Researcher: The target is the LigA protein from Kutzneria sp.

Target sequence: MAGADDVMDLDRDLPAQQRVSYLVKGLAARVDVSGEALRGAAEALSEALVSTTDHRTDGLTLAVAALPKRGDLLPALRRIATLADRPVLAWCVTDRVENWLAAHDPGRPSLLSTARDLSTTAAGALLAAGISNLAGQYAGWPAPWRDLVLELREHADPDVRERARRTAMAPE

Starting minibinder: MSRRLLRAFIRAFRVFAGVFTDEEYREIKRFVDENRDEYDAMGDDELDDEDRAFIDWLDRNYP

Co-folded model of the target and the binder:
């Protein structure tokens, strides 16, 4: 089997801890294709998982997968930012949100105002840096997106500054 | 594992039923078996009839 981290050969019983992560990944992959009615169950499971120390990363994975395909992302993203309360989790969640947005309309009309709202807190600012990286590139770096990245490069939190500095906005 | 988390798992698996592979259903059954004592201890206010029917279905189809 190629890609051991992505696909497992199940000739043998999975260890219990890996089984939870395996099943959560399977659910996350299906939230997208199963429609809006099933997102509620995924969201409820994500809430239960994040309250458990050993499963918080799995819960955040599912929470990102359950983001609404249409409408306002801000309430869900604020919740995700608050729950990703350690730097490792915050970086991981930011990567997952970028990947989710790449697949689900990075040109959403309200995304700039969402990113600006998130940027007003330490918890949300790392997400704002990730969102601006994707959405700015998608939009061709209009001034509002460039200005936000420049502001984030001056953020009080060094993780936010580092993430924003990785974004390439200028012509080479 | 807490009863709230175990209920949330069964609810999610039941709601998503029909989209899992046989391999995934076997892993869901193993998950239930690992937590059988806790599932058996839950009252009707913690697991509803549909949740229990799903567990019974797993037991019949993935022994």
């Amino acid at each position: 089997m190629a890609g051991a981290d992505d696909v497992m050969d199940l000739d043998r019983d999975l260890p219990a801890q890996q089984r939870v992560s395996y099943l959560v990944k399977g659910l996350a992959a299906r939230v997208d294709v199963s429609g809006e009615a099933l997102r509620g169950a995924a969201e409820a499971l994500s809430e239960a998982l994040v309250s458990t120390t050993d499963h918080r990363t799995d819960g955040l994975t599912l929470a990102v997968a359950a983001l609404p395909k249409r409408g306002d992302l801000l309430p869900a993203l604020r919740r995700i930012a608050t729950l990703a309360d350690r730097p490792v989790l915050a970086w991981c969640v930011t990567d997952r949100v970028e990947n989710w947005l790449a697949a689900h309309d990075p040109g959403r009309p309200s995304l700039l105002s969402t990113a600006r709202d998130l940027s007003t807190t330490a918890a949300g600012a790392l997400l704002a840096a990730g969102i601006s990286n994707l959405a700015g590139q998608y939009a061709g770096w209009p001034a509002p997106w460039r200005d936000l990245v420049l502001e984030l490069r001056e953020h009080a939190d060094p993780d936010v500054r580092e993430r924003a500095r990785r974004t390439a906005m200028a012509p080479e | 594992m807490s009863r709230r988390l175990l209920r949330a798992f069964i609810r999610a698996f039941r709601v998503f039923a029909g989209v899992f592979t046989d391999e995934e259903y076997r892993e869901i059954k193993r998950f239930v078996d690992e937590n059988r004592d806790e599932y058996d201890a839950m009252g009707d206010d913690e697991l509803d009839d549909e949740d229990r029917a799903f567990i019974d279905w797993l037991d019949r189809n993935y022994p």

Modeller: Every structure and every change in binding here comes from computation, not measurement.

Researcher: What does A8P/F9K do in the binder's first helix?

Modeller: It is expected to reduce affinity sharply. A8 originally rests on target L45, and F9 on V24, L45 and L49, but the variant cannot be placed reliably. Proline may disrupt the helix, and lysine brings charge to a greasy patch. The starting design stays.

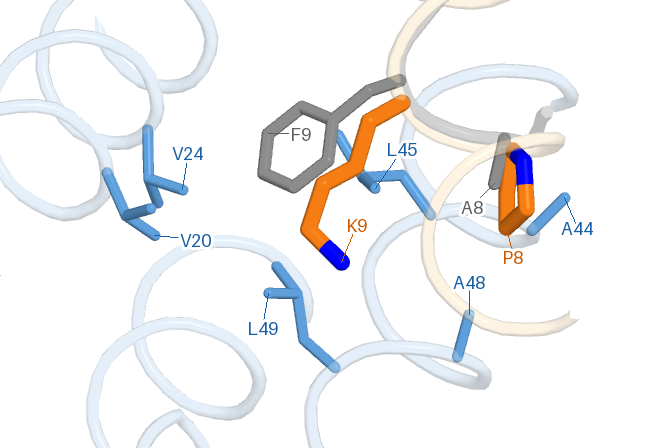
A8P/F9K is laid onto the earlier pose near target V24, L45 and L49, with old side chains gray, new ones orange and target residues blue. Dashes in these pictures mark polar contacts in a single prediction; only those that persist from model to model count as bonds in the text.

Researcher: And F20Y/T21L/R30M, in the binder's loop and second helix?

Modeller: That is predicted to be neutral and is not kept. Y20 retains target R30 but loses L27, while position 21 remains peripheral. Binder M30 still meets target R19 but gives up the salt bridge to D13, suggesting that bridge is dispensable.

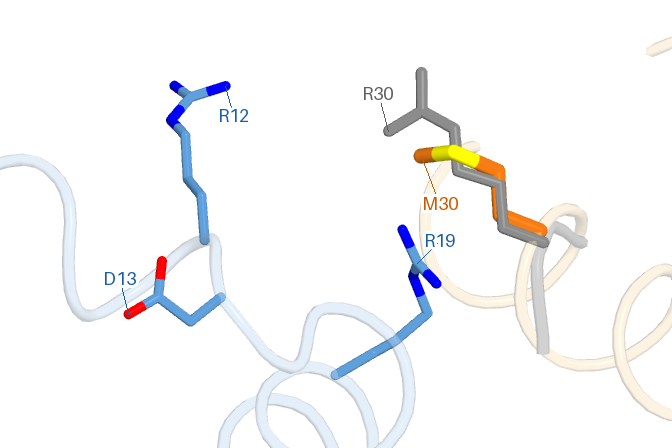
Binder swap R30M is shown with target R12, D13 and R19.

Researcher: How about F20L/E34W, in the same two segments?

Modeller: It ties by the score, so nothing carries forward. The smaller L20 loses target L27 and only grazes R30. W34 lies against target A16 and R19, perhaps making up in packing for the lost salt bridge to R19.

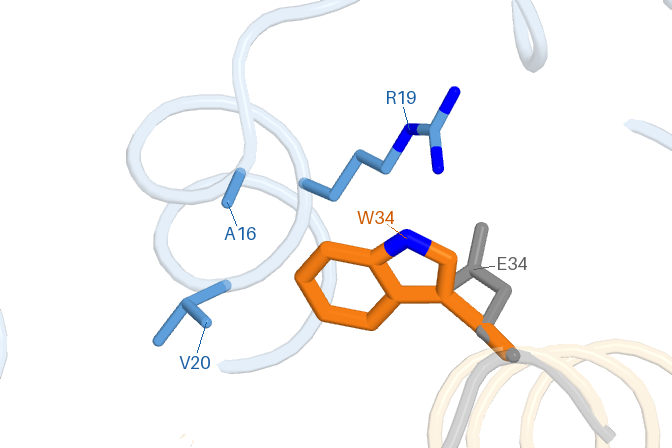
E34W appears near target A16 and R19, with the old binder laid onto the new pose.

Researcher: What comes of A8E/F9M/R30K, across both helices?

Modeller: It is expected to enhance affinity and becomes the best design so far. The longer E8 reaches target A44 and A48 as well as L45. Flexible M9 keeps L45 and trades V24 and L49 for V20. Binder K30 preserves the bridge to target D13, though it sits near the like-charged R19. No swap can be credited alone.

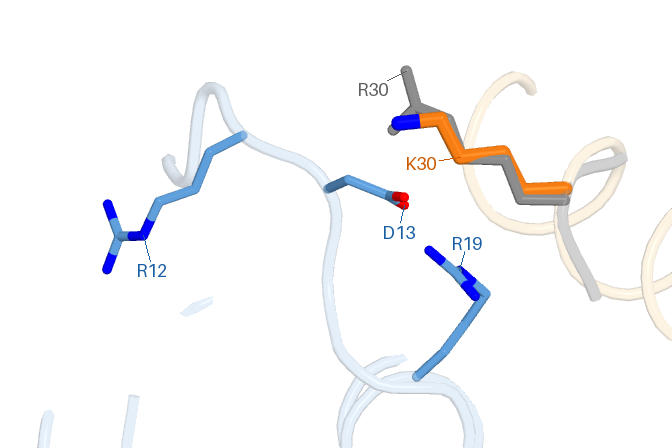
Binder swap R30K is drawn beside target D13 and R19.

Researcher: Building on that, what about A12L/F16Y in the first helix with E23L in the second?

Modeller: The result is far inferior by the score and is dropped. L12 adds target L27 and A41, Y16 exchanges target L27 for R30 and S34, and binder L23 reaches target L10. Despite those additions, binder V15 loses target A41. Crowding, or a hydroxyl in a nonpolar patch, could be responsible.

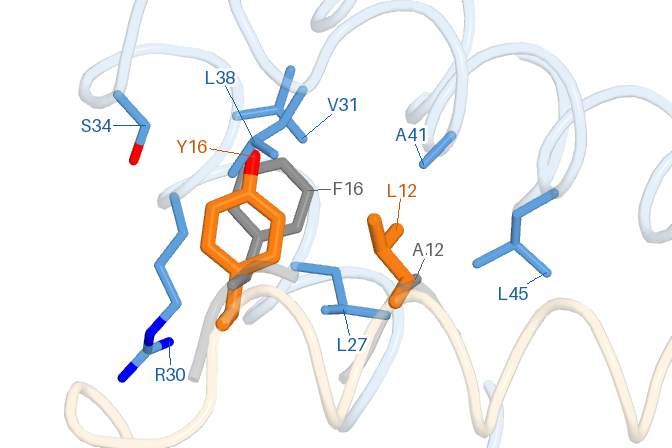
A12L/F16Y is shown among target L27, V31, L38 and L45.

Researcher: How does F20Y/E24Q/E27D fare, in the loop and second helix?

Modeller: It is predicted to be deleterious. Y20 shifts from target L27 to R30, while uncharged Q24 loses its salt bridge to that arginine. The shorter D27 still pairs with target R19 but leaves Y22. Weaker pairing and shorter reach may both matter.

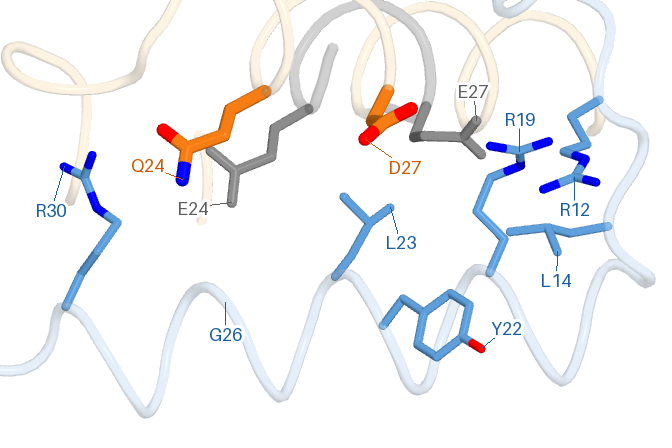
E24Q/E27D appears with target R19, Y22 and R30.

Researcher: What if position 8 reverts, in E8A/F20L?

Modeller: No appreciable change in affinity is expected, and E8 stays. Alanine keeps target L45 but loses A44 and A48, and loop residue L20 moves from target L27 to R30. This hints that the glutamate's extra reach is not essential.

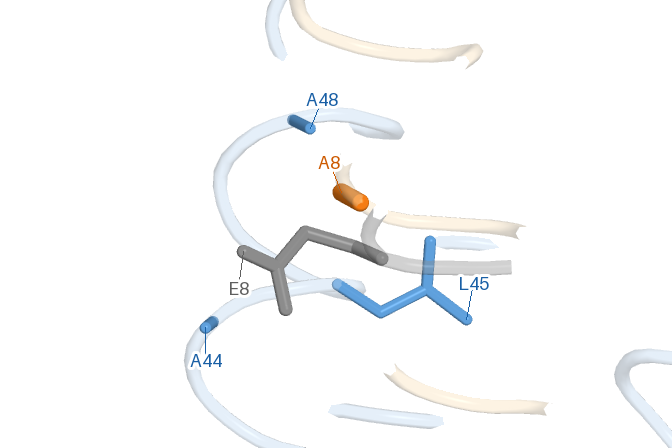
E8A is drawn against target A44, L45 and A48.

Researcher: And E8V/E23A/E34M, spread over both helices?

Modeller: A large loss of affinity is predicted. V8 touches the same residues as E8. A23 loses a faint contact with target Y22, and M34 stays against target A16 and R19 without the salt bridge. These modest changes do not explain so large a drop.

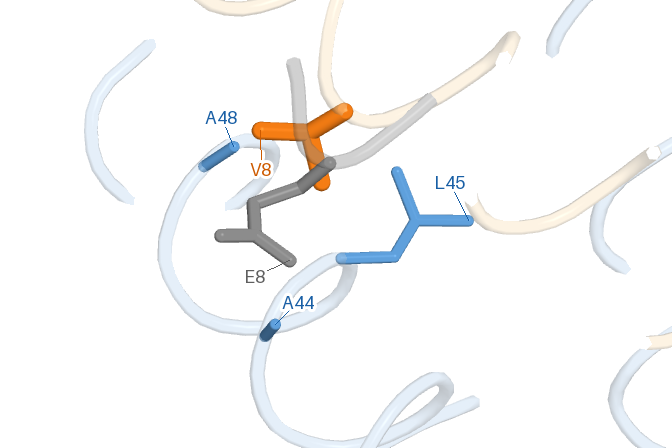
E8V is shown beside target A44, L45 and A48.

Researcher: What happens with the smaller side chains of L5A/F16L/K30S?

Modeller: That design is inferior by the score. In the first helix, A5 keeps target A48 but no longer reaches L49 or T52, and L16 trades target V31 for R30. In the second, S30 loses the bridge to target D13. Thinner hydrophobic packing is a plausible cause.

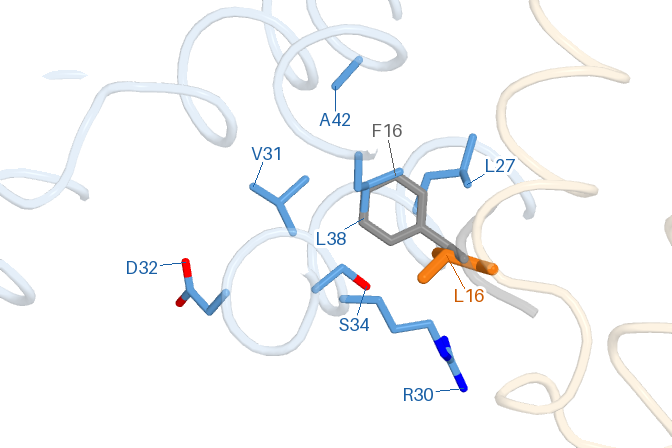
F16L appears among target L27, R30, V31 and L38.

Researcher: How does E27D/E34L do in the second helix?

Modeller: It is expected to reduce affinity. Both glutamates form salt bridges with target R19, and neither replacement does: D27 hydrogen-bonds to target Y22, and L34 just brushes R19. Leaving that arginine without either acidic partner may be the cost.

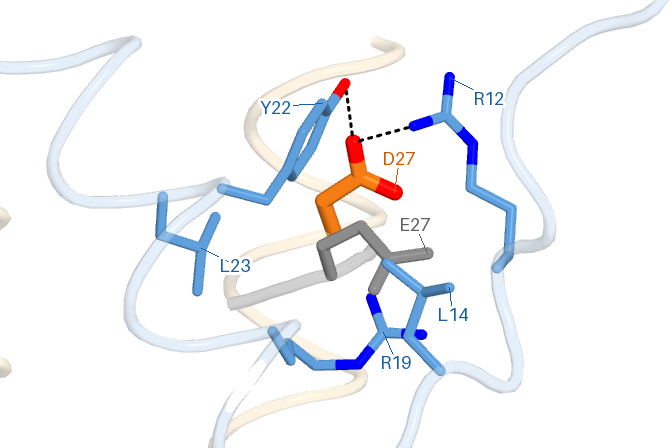
E27D is drawn with target R19, Y22 and L23.

Researcher: And F31V/E34K, on that same helix?

Modeller: This pair is predicted to be deleterious. F31 leans on target V20, whereas the smaller valine meets R19. K34 reverses the charge and pairs with target D13 in place of R19. Binder F13 and F20 also lose target L27, so the new bridge may not offset the lost packing.

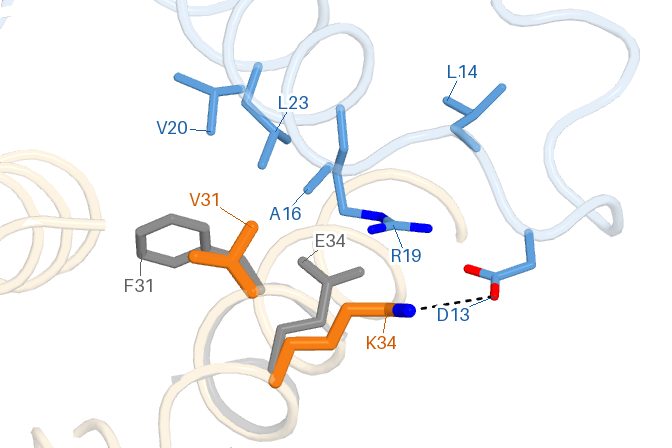
F31V/E34K is shown near target D13, R19 and V20.

Researcher: What about removing charges from both helices with R4L/E24F/E34A?

Modeller: The round is level by the score, so the best design so far stands. Salt bridges to target E47, R30 and R19 go, but L4 keeps target A48, and the F24 ring settles against target Y22, L23 and G26. That packing may compensate, or those bridges may contribute little.

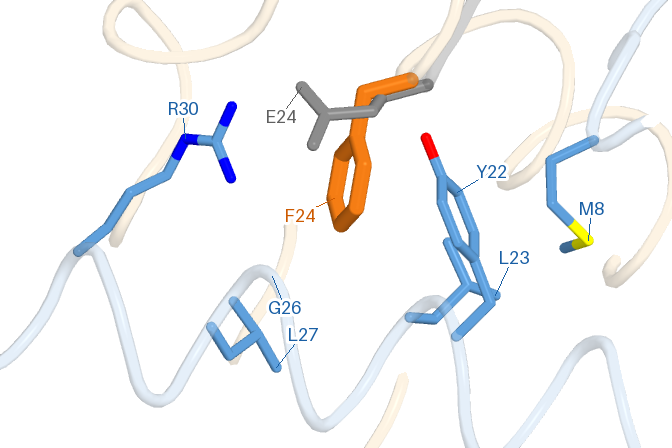
E24F appears with target Y22, L23, G26 and R30.

Researcher: What does R4N/M9W/F16Q do to the first helix?

Modeller: It is predicted to be strongly deleterious, and no dependable binding pose emerges. Presumably N4 forfeits the bridge to target E47, W9 is bulky for the site by target V20 and L45, and polar Q16 suits target L27, V31 and L38 poorly. Their effects cannot be separated.

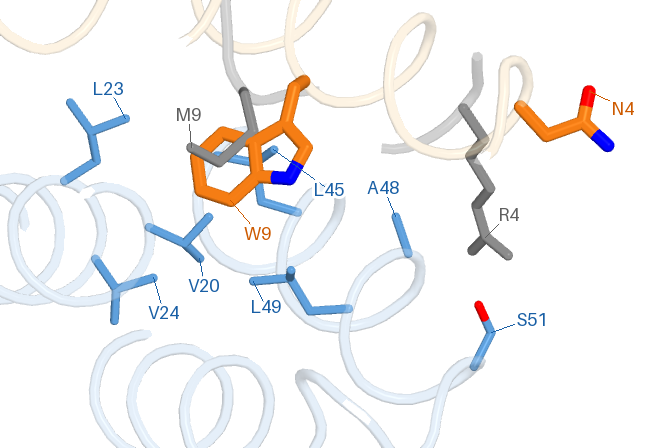
R4N/M9W is drawn near target V20, L45 and A48.

Researcher: And E8Y/F13S, also in the first helix?

Modeller: Affinity is expected to fall steeply. Y8 keeps the glutamate's neighbours, but small, polar S13 loses the phenylalanine's hold on target L23 and L27. Uncovering those leucines seems the likelier cause, though the swap is not isolated.

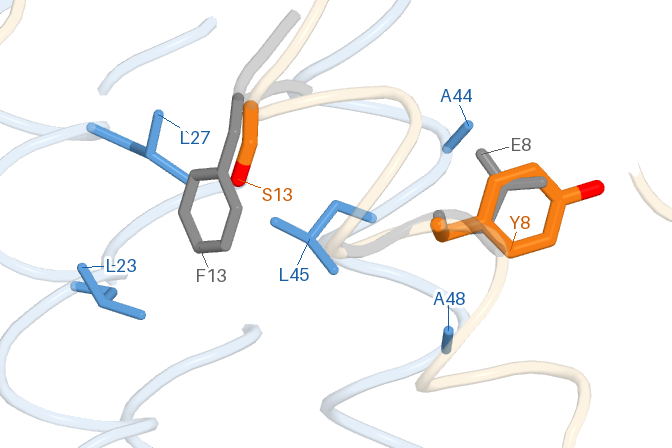
E8Y/F13S is shown with target L23, L27, L45 and A48.

Researcher: How does E23M/F31R fare in the second helix?

Modeller: By the score it is far inferior. M23 reaches target M8 and L10, while R31 leaves target V20 for L23 and puts positive charge near R19. Binder M9 also loses target V20 and L45. Repulsion may contribute, but every variant replacing binder E23 has fared very poorly, which its faint contact does not explain.

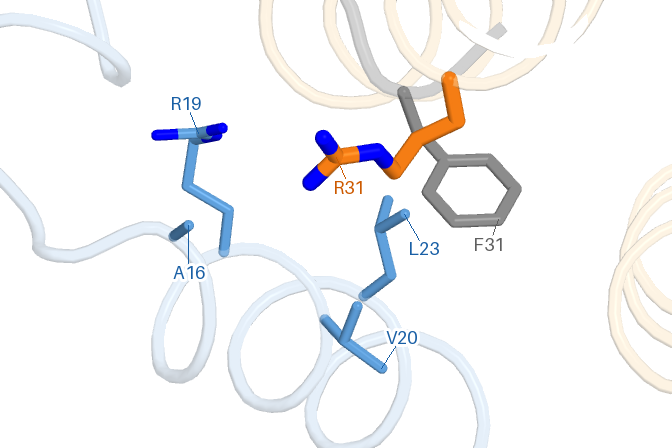
F31R appears beside target R19, V20 and L23.

Researcher: What about F13L/A41S, one swap in each helix?

Modeller: It is predicted to be beneficial and becomes the best design so far. L13 keeps target L27 and releases L23, which binder M9 now reaches. Binder position 41 has no stable target contact before or after. Leucine may preserve the hydrophobic cover that serine cannot while letting its neighbours settle, though A41S could contribute indirectly.

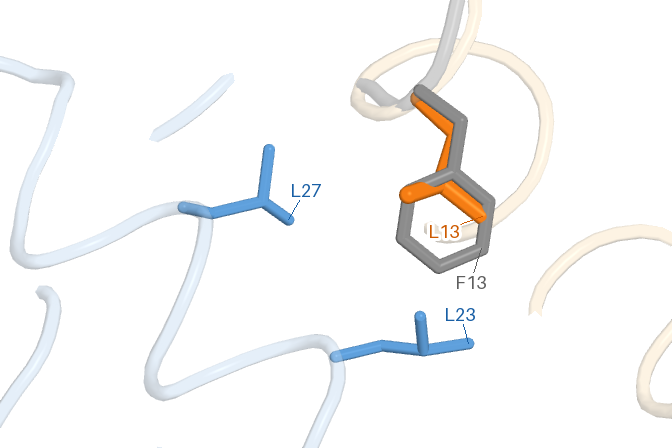
F13L is drawn against target L23 and L27.

Researcher: From there, what does R4M/L13R/V15F do in the first helix?

Modeller: It is expected to reduce affinity greatly, and the variant has no trustworthy placement. M4 cannot keep the salt bridge to target E47, R13 would bring charge against target L27, and F15 may be too large where valine fits against target L38 and A41.

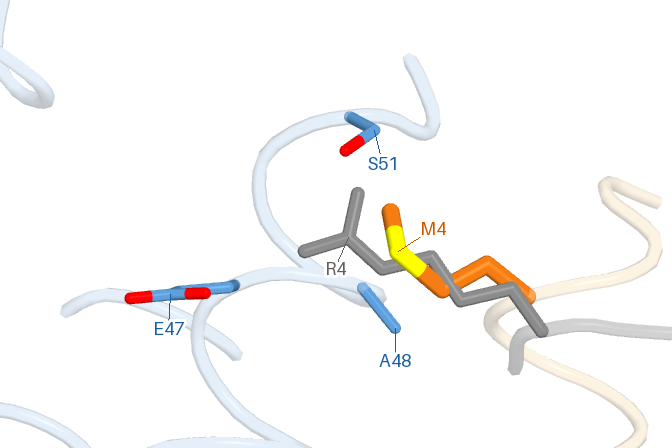
R4M is shown near target E47, A48 and S51.

Researcher: Which design is best overall?

Modeller: The one carrying A8E/F9M/F13L/R30K/A41S, which is superior to the start by the score and has a confidently modelled interface.

Final sequence: MSRRLLREMIRALRVFAGVFTDEEYREIKKFVDENRDEYDSMGDDELDDEDRAFIDWLDRNYP

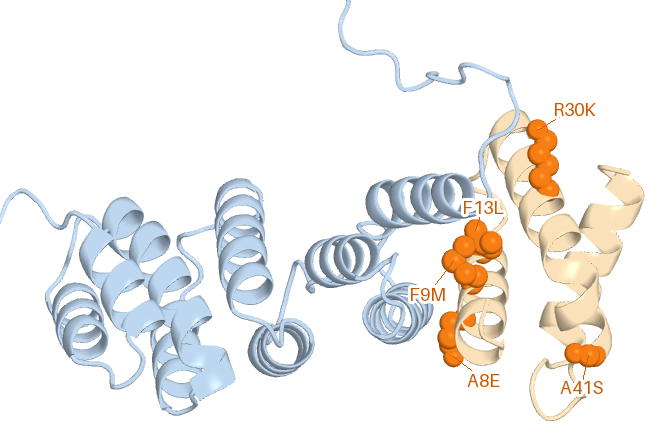
The whole final complex has the target in pale blue, the binder in pale orange and the side chains that differ from the start as orange spheres.

Researcher: So what does this target want from a binder?

Modeller: The predictions favor a hydrophobic face on the first helix: L5 against target A48, L49 and T52, flexible M9 against V20, L23 and L45, leucine at 13 against L27, and F16 against L27, V31 and L38. Compact residues appear to suit binder positions 12 and 15, and the backbone of loop residue V19 hydrogen-bonds to target R30.

On the second helix, they favor nonpolar I28 and F31 over target L23, bordered by charged residues. E27 is long enough to reach both target R19 and Y22, and E23 seems worth keeping. The salt bridges from binder positions 4, 24, 30 and 34 look more negotiable, as does the ring at 20.

Because the swaps come in groups, these preferences are inferences. They argue against proline in the first helix, polar or charged side chains at 9, 13 and 16, extra bulk at 12 and 15, positive charge at 31, and leaving target R19 without an acidic partner.